The target is the PsbP C-terminal domain-containing protein from Treponema.

Target sequence: MKRFLSILFFAFIFMTYLSAQDYYTDDFKDFTFEMPDGWETTNYPGLKYKIICGDSVKGYNQNMIFISEEISASIDEVVEEYITGKEDTAGLISGSKIISHGKFENNYNIESRKLIMEVSDEKNILKQYFYLFRHNNILYICAATLPDDTNAEIVEMLDASMKTFQIFNKKEEE

Starting minibinder sequence: MSEKMKELMKELKELLKKQKERGNKQQISLTLITHRGPITAVADPEDIEEISKIFEKMEKVLQ

Predicted complex (target, then binder):
Amino acid sequence: MKRFLSILFFAFIFMTYLSAQDYYTDDFKDFTFEMPDGWETTNYPGLKYKIICGDSVKGYNQNMIFISEEISASIDEVVEEYITGKEDTAGLISGSKIISHGKFENNYNIESRKLIMEVSDEKNILKQYFYLFRHNNILYICAATLPDDTNAEIVEMLDASMKTFQIFNKKEEE
Amino acid sequence: MSEKMKELMKELKELLKKQKERGNKQQISLTLITHRGPITAVADPEDIEEISKIFEKMEKVLQ
Repeated sequence: MKRFLSILFFAFIFMTYLSAQDYYTDDFKDFTFEMPDGWETTNYPGLKYKIICGDSVKGYNQNMIFISEEISASIDEVVEEYITGKEDTAGLISGSKIISHGKFENNYNIESRKLIMEVSDEKNILKQYFYLFRHNNILYICAATLPDDTNAEIVEMLDASMKTFQIFNKKEEE
Repeated sequence: MSEKMKELMKELKELLKKQKERGNKQQISLTLITHRGPITAVADPEDIEEISKIFEKMEKVLQ
């Protein structure tokens, strides 16, 4: 009886640890990260990338998107283009503004930057959190878009999620 | 900004104007990442596919 109860207790604890973290892996399996708690991948017909959605706040779904592309520019050159170019091509929502930018410490020592923008229109004020990672001439960009007054705990969850961002070599599926 | 990009921006703005007239309350952002920064539209779910097609055209113009 005591051994059975102990085994059941350890199994329960082990199962809760395993079920607490969901991971996102892209279609080519070259990167992964721990998803923010309660966020889910959503596929929209006609959209070429997946959207990861959180809760709906004020009629707006919190979301993240991910892209990658080959690039010869340095990560600092990319950030500089975002800062200087925003007035020319940035945002259909008026009022795009750089809030901050800088180095981002990732758990795997990937060359990383974080950039925060504010976008607004007559109805919405949103913050966009850009996490940039550069490895082997590939730039990976996560863009999280949240209402401007989002709880700081959710923003901390995004940072924690992106700290787990990991890049690995492509492998053939078979 | 090229003349083709200006036309695409105008097309997108007209779509978003029609969207605003409908008054839907559930929305999501769509973001096109460009070398000069993001282009963001707050979209009704029913317009996501059309906005995505406009973004694809913009990508081709920007390379």

All structures and outcomes here are computed predictions rather than measurements, and real binding may differ.

## Mutant 1

Mutating binder Leu12 to Phe and Gln27 to Arg is computed to be unfavorable against the starting design, which remains the reference. In the first helix, position 12 leaves target Leu92 for target Phe10. Loop residue 27 trades backbone hydrogen bonds with target Gly59 and Asn61 for a salt bridge to target Asp121, close to the like charge of target Lys123. The binder also shifts, and neither mutation can be blamed alone.

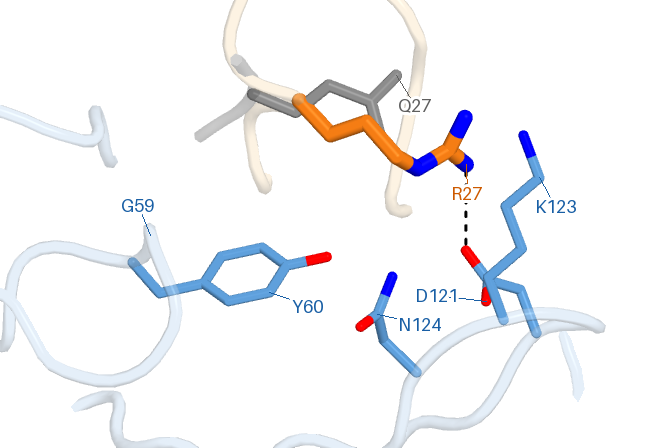
Gln27 to Arg, with the old side chain gray, the new one orange, and target residues including Gly59, Asp121 and Lys123 blue. Throughout, dashed lines are the polar contacts of just the one model drawn; the text follows the consensus of the predictions, so the two can differ.

## Mutant 2

With Gln26 to Gly and Glu59 to Arg, the binder is more likely to bind, by the model, and becomes the reference. Loop position 26 only grazes the target before and after, and position 59, in the second helix, makes no lasting contact. Elsewhere, binder Ile33 gains packing against target Ile65 and Ala143, while binder Ile28 loses some of its own. Glycine may let the loop settle differently, although this pair does not isolate it.

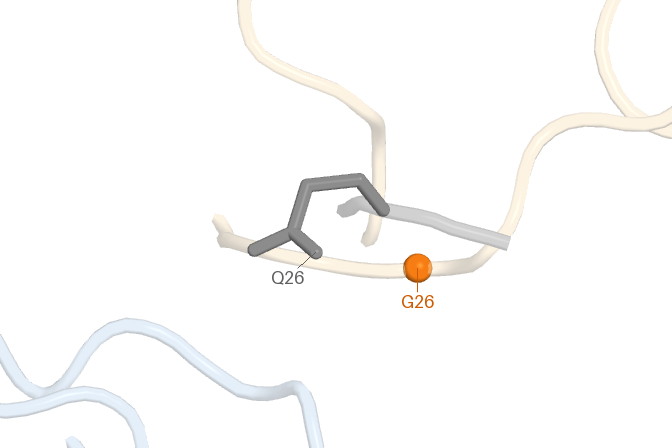
Gln26 to Gly, with the old binder overlaid on the new pose and no target residue near enough to draw.

## Mutant 3

Ser29 to Met, in the binder's first strand, is computed to be strongly unfavorable. Serine hydrogen bonds to target Tyr60, whereas methionine lies against target Tyr60, Asn61, Leu126 and Thr145, with a backbone bond to target Asn63. The broader packing apparently cannot compensate for putting a long, nonpolar side chain among polar groups.

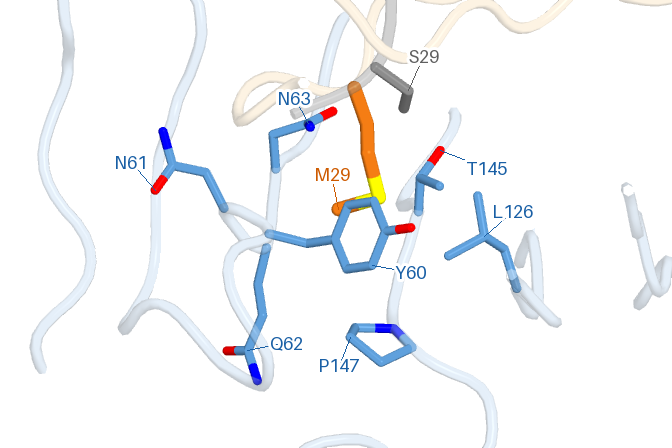
Ser29 to Met among target Tyr60, Asn61, Asn63, Leu126 and Thr145.

## Mutant 4

The model makes a binder carrying Val42 to Arg and Ile48 to Val much less likely to bind. On the second strand, position 42 leaves target Ile93 to rest against target Tyr60 and Leu126 and form a salt bridge with target Asp121. In the second helix, Val48 keeps target Tyr44 and adds target Leu47, but binder Ser52 loses its hydrogen bond to target Gly46. Either loss may outweigh the new salt bridge.

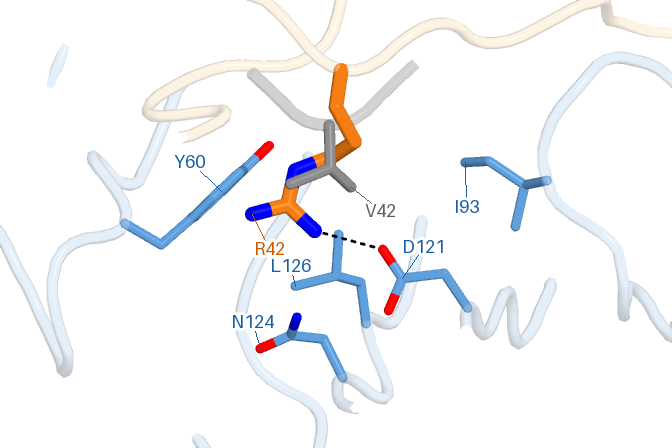
Val42 to Arg beside target Tyr60, Ile93, Asp121 and Leu126.

## Mutant 5

Changing Ser52 to Val in the binder's second helix is computed to be unfavorable. The serine hydroxyl bonds to the backbone of target Gly46, while valine, which has no hydroxyl, hardly meets that loop. This suggests that the bond is useful, though contacts also rearrange around binder Leu12 and residues 26 to 28.

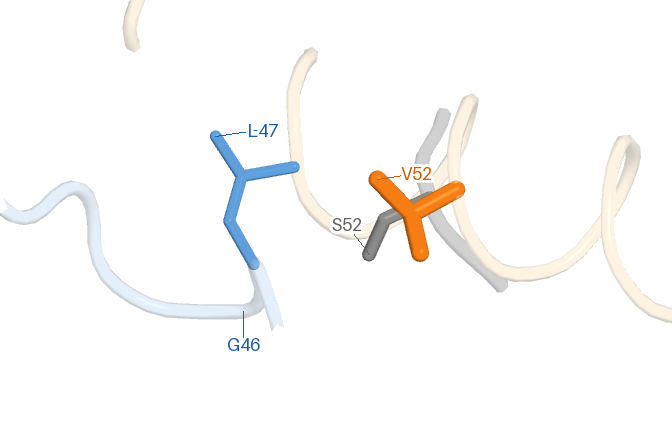
Ser52 to Val next to target Gly46 and Leu47.

## Mutant 6

Ser29 to Asn is computed to be favorable, and this binder becomes the reference. Asparagine preserves the contacts with target Tyr60, adds hydrogen bonds to target Asn63 and Thr145, and packs against the latter. Its amide reaches farther than a hydroxyl and both donates and accepts hydrogen bonds, which probably suits this polar patch better than serine or methionine.

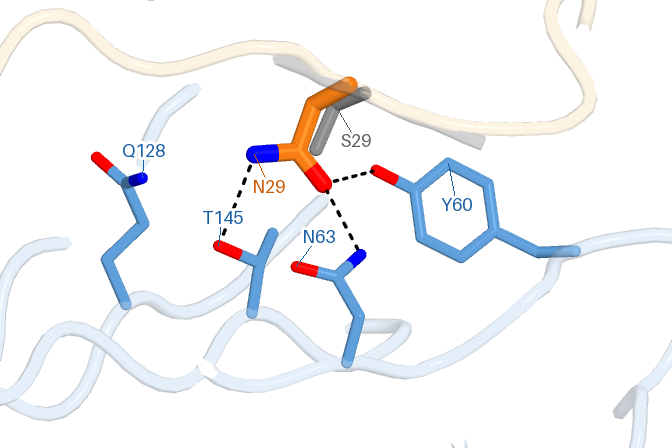
Ser29 to Asn with target Tyr60, Asn63, Gln128 and Thr145.

## Mutant 7

Combining Gln27 to Lys with the reversal Asn29 to Ser leaves the binder much less likely to bind, by the model. Lys27 keeps the backbone bond to target Asn61 and adds another to target Gly59. Ser29 retains the same hydrogen bond partners here but stops packing against target Tyr60. These modest differences do not explain so large a decline.

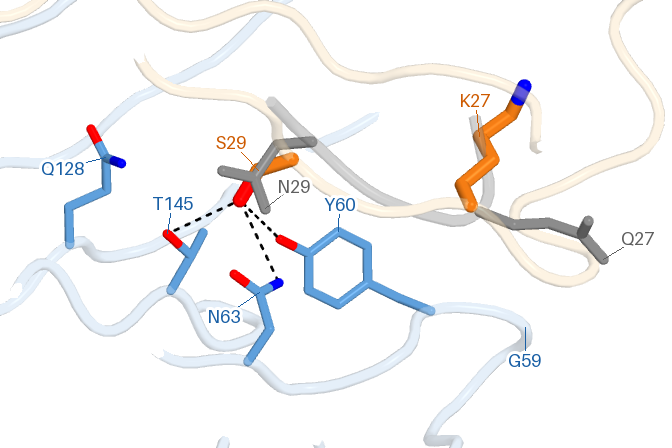
Asn29 to Ser and Gln27 to Lys near target Gly59, Tyr60, Asn63 and Thr145.

## Mutant 8

The binder mutations Leu12 to Lys and Pro45 to Val are together computed to be strongly unfavorable. Position 12 has no persistent target contact in either structure, and position 45, in the second helix, stays against target Tyr44. Farther away, binder Thr40 loses its hydrogen bond to target Gln128. The local contacts offer no explanation, so an effect on the binder's own fold is one possibility.

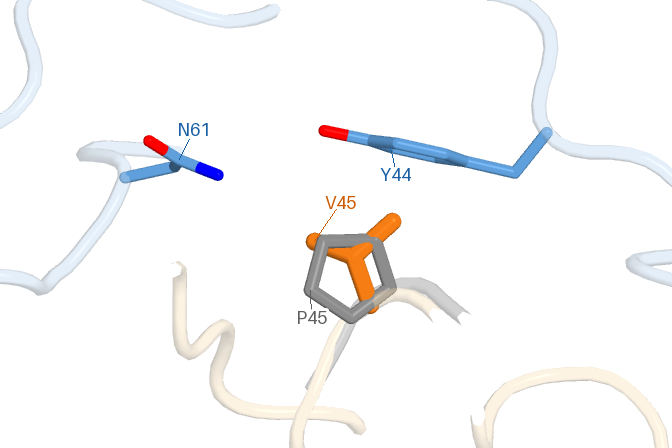
Pro45 to Val with target Tyr44 and Asn61.

## Mutant 9

On its own, Gln27 to Lys makes the binder less likely to bind, by the model. Lysine adds a backbone bond to target Gly59 and leans on target Tyr60, while binder Asn29 loses its hydrogen bonds to that tyrosine. The decline is smaller than in mutant 7, suggesting that serine at position 29 added to the cost there.

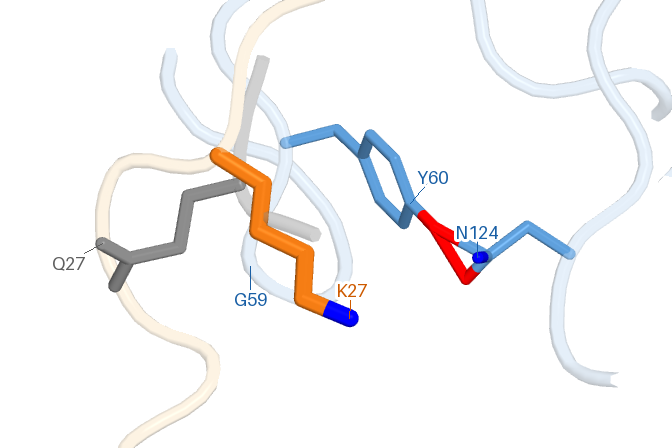
Gln27 to Lys near target Gly59, Tyr60 and Asn124.

## Mutant 10

Lys13 to Ile with Ile48 to Arg is computed to be roughly neutral, so the reference stands. Binder Ile13, in the first helix, gains a hydrophobic contact with target Ile93 where lysine had no stable partner. Binder Arg48 holds target Tyr44 but gives up target Leu47. The gain and loss may cancel, or both may matter little.

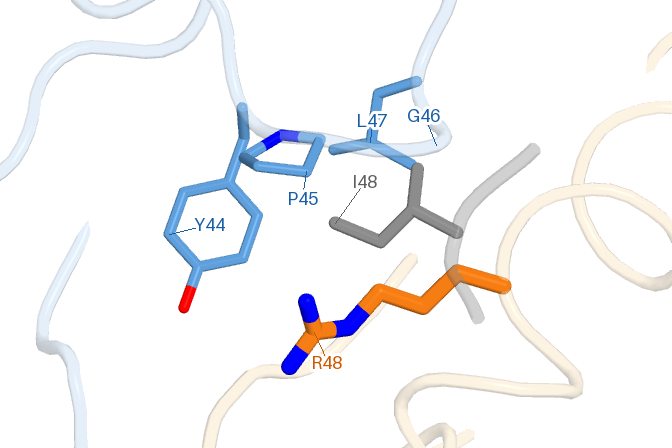
Ile48 to Arg beside target Tyr44, Pro45, Gly46 and Leu47.

## Mutant 11

Mutating His35 to Arg and Gly37 to Thr, in the loop between the binder's strands, is computed to be strongly unfavorable. Histidine hydrogen bonds to target Glu69 and packs against it and target Ile71. Arginine keeps only the isoleucine contact, despite a charge that could complement the glutamate. Thr37 bonds to the backbone of target Gly85 and Lys86, whereas glycine merely brushed target Tyr82. Either mutation could be responsible.

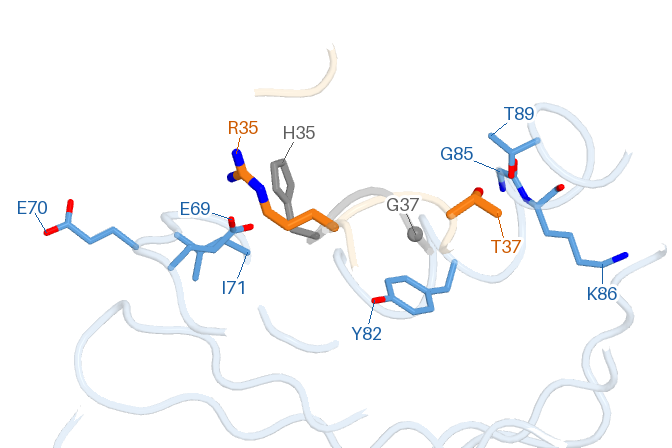
His35 to Arg and Gly37 to Thr among target Glu69, Ile71, Tyr82, Gly85 and Lys86.

## Mutant 12

With Gly37 to Ser alone, the binder is much less likely to bind, by the model. Serine gains a bond to the backbone of target Glu81 and contact with target Thr89, while binder Asn29 loses its bonds to target Tyr60. Both replacements for Gly37 add contacts yet appear in poorer designs, so the turn may need a backbone shape that glycine adopts most easily.

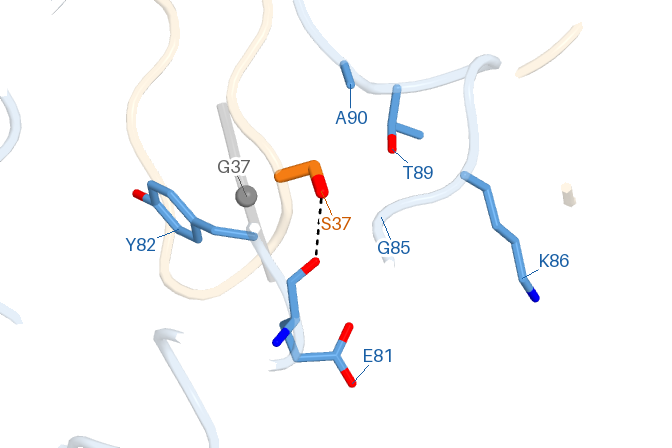
Gly37 to Ser near target Glu81, Tyr82 and Thr89.

## Mutant 13

Ile28 to Gly together with Val42 to Pro is computed to be favorable, and both enter the reference. Binder loop position 28 gives up packing against target Tyr44 and Asn61, while Pro42 settles against target Ile93, which valine only skimmed in the preceding reference. The backbones of binder Lys25 and Gly26 gain hydrogen bonds to target Lys123 and Asn124, respectively. A more pliable loop, the compact proline ring or both may account for the improvement.

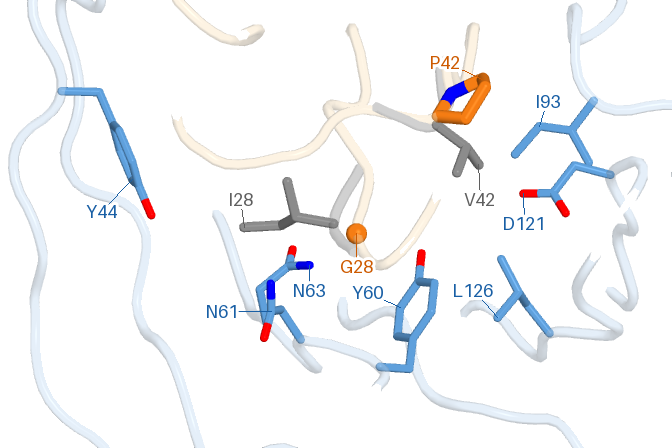
Ile28 to Gly and Val42 to Pro with target Tyr44, Tyr60, Asn61 and Ile93.

## Mutant 14

A binder with Pro42 to Arg and Gln63 to Glu is less likely to bind, by the model. Arg42 exchanges target Ile93 for target Leu126 and a salt bridge with target Asp121, while the binder's terminal residue 63 has no lasting contact in either form. As in mutant 4, this salt bridge accompanies a poorer result, although arginine is not tested alone in either case.

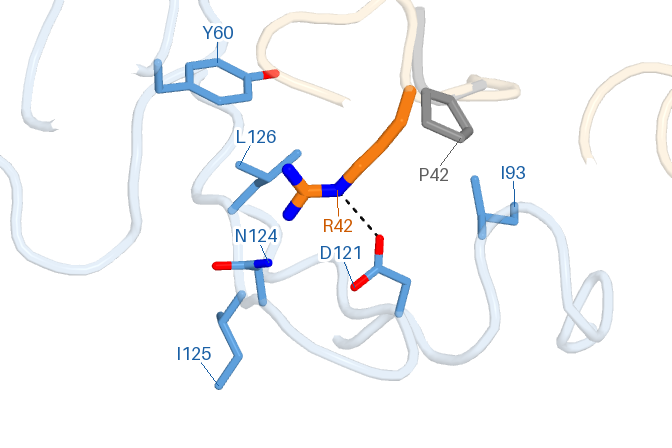
Pro42 to Arg near target Ile93, Asp121 and Leu126.

## Mutant 15

Applied to the current reference, Gln27 to Lys and Asn29 to Ser are computed to be unfavorable. Binder residue 27 keeps its backbone bonds to target Asn61 but no longer rests on target Gly59. Binder Ser29 still bonds to target Tyr60 and Asn63 but loses target Thr145, consistent with a benefit from the longer reach of asparagine.

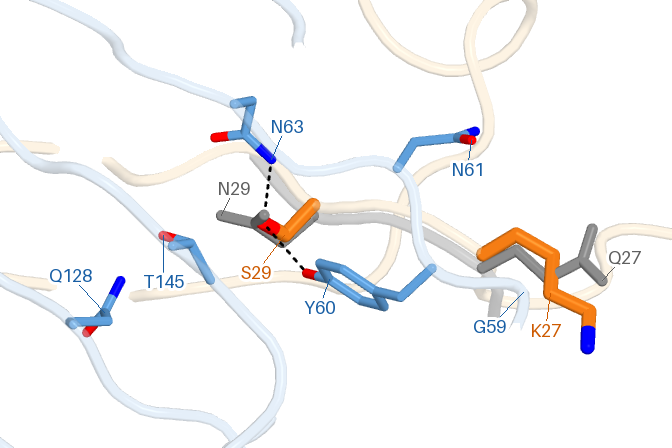
Asn29 to Ser and Gln27 to Lys among target Gly59, Tyr60, Asn61, Asn63 and Thr145.

## Mutant 16

Ala41 to Leu, on the second strand, makes the binder much less likely to bind, by the model. Alanine scarcely reaches target Ile93, whereas leucine packs against it and binder Pro42 loses that contact. The binder's second helix also changes its contacts, so the added bulk may disturb how the binder sits.

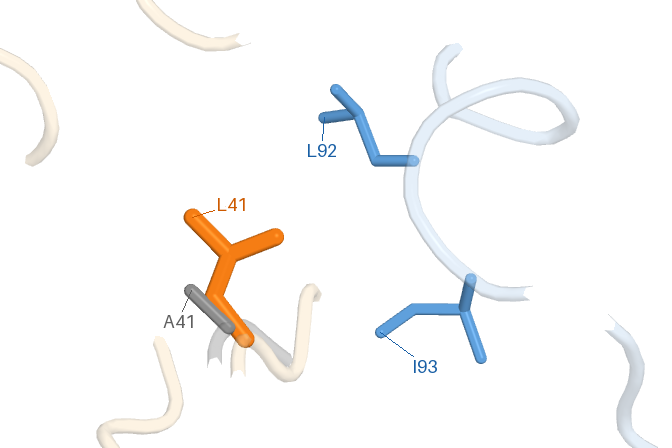
Ala41 to Leu beside target Leu92 and Ile93.

## Mutant 17

The pair Thr34 to Glu and Glu49 to Ser is computed to be strongly unfavorable. Binder loop residue 34 loses its backbone hydrogen bond to target Tyr82, and residue 49, in the second helix, comes away from target Pro45. The binder moves on the target, losing its bonds to target Glu122, Lys123 and Asn124. Which mutation drives the movement is unresolved.

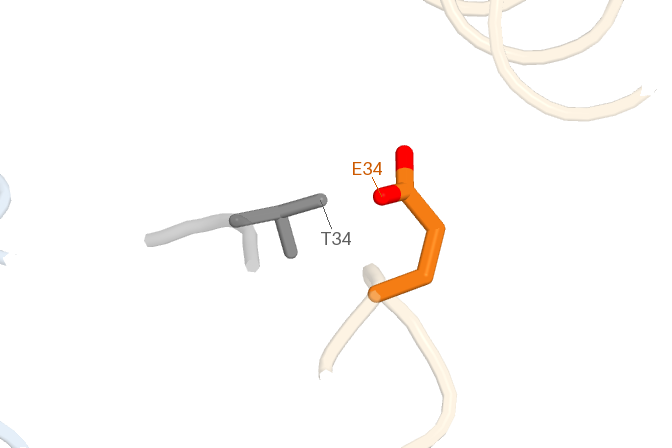
Thr34 to Glu, with the old binder superimposed on the new pose and no target residue close enough to show.

## Mutant 18

By the model, Pro38 to Ala with Pro42 to Leu yields a binder that is less likely to bind. On the second strand, the smaller Ala38 keeps target Tyr82 and Phe130 but loses target Met117. Binder Leu42 leaves target Ile93 for target Asn124 and Leu126. Lost hydrophobic contact or lost proline rigidity at either site could contribute.

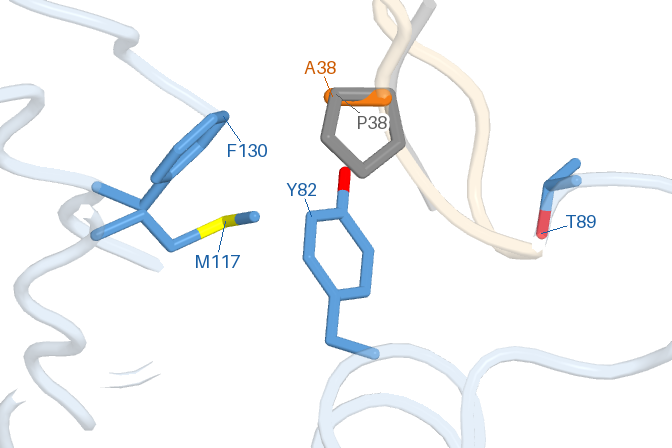
Pro38 to Ala with target Tyr82, Thr89, Met117 and Phe130.

## Mutant 19

Reverting binder Gly26 to Gln is computed to be strongly unfavorable. The backbone bond to target Asn124 disappears, leaving only glancing contact, and binder Lys25 and Asn29 lose their bonds to target Lys123 and Thr145, respectively. This single mutation supports a role for glycine in this reference, probably in letting the loop present its backbone to the target.

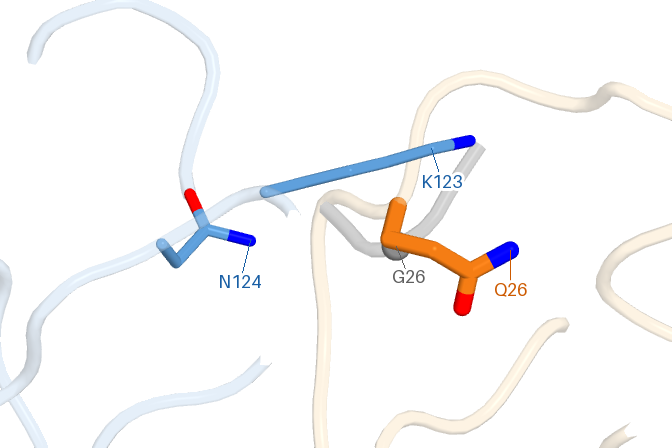
Gln26 in place of Gly, next to target Lys123 and Asn124.

## Final design and target preferences

The best design is mutant 13, which carries Gln26 to Gly, Ile28 to Gly, Ser29 to Asn, Val42 to Pro and Glu59 to Arg. By the model, it is much more likely to bind than the starting design, and its interface is predicted with confidence.

Final minibinder sequence: MSEKMKELMKELKELLKKQKERGNKGQGNLTLITHRGPITAPADPEDIEEISKIFEKMRKVLQ

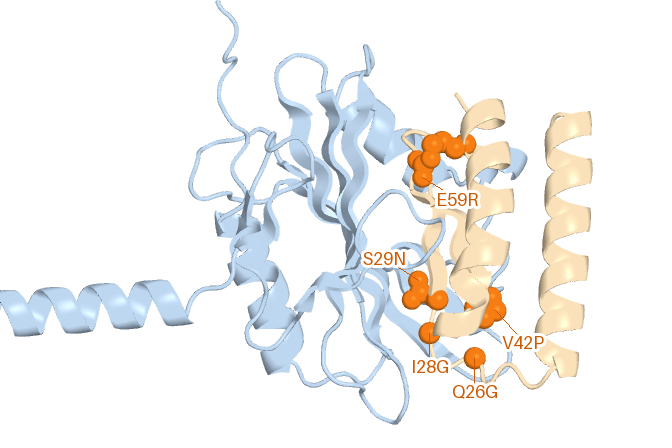
The final complex, with the target pale blue, the binder pale orange, and side chains that differ from the start as orange spheres.

The predictions favor a binder whose strands lay nonpolar side chains on the target's hydrophobic surface. Binder Ile33 covers target Ile65, Ile67, Ile141 and Ala143, binder Pro38 meets target Tyr82, Met117 and Phe130, and binder Pro42 meets target Ile93. Binder Met9, Leu12, Lys13 and Ile39 gather around target Leu92. Of these, Met9, Ile33 and Ile39 are never mutated and the rest change only in pairs, so their individual weights are uncertain.

Around this packing, the predictions favor well-placed polar groups and glycine in the loops. Single mutations support binder Asn29 against target Tyr60, Asn63 and Thr145, binder Gln27 beside target Asn61, and binder Ser52 at the backbone of target Gly46. They also support glycine at binder positions 26 and 37 and a small residue at 41. The bonds from binder Thr34 and His35 to target Tyr82 and Glu69 appear worth keeping, on less direct evidence.

The changes to avoid in the binder, according to the predictions, are methionine at 29, lysine at 27, valine at 52, added bulk at 41 and side chains at 26 or 37. Reaching for target Asp121 with arginine also accompanies a poorer result each time, though always alongside another mutation. On this target, a new contact often fails to make up for disturbing the existing ones.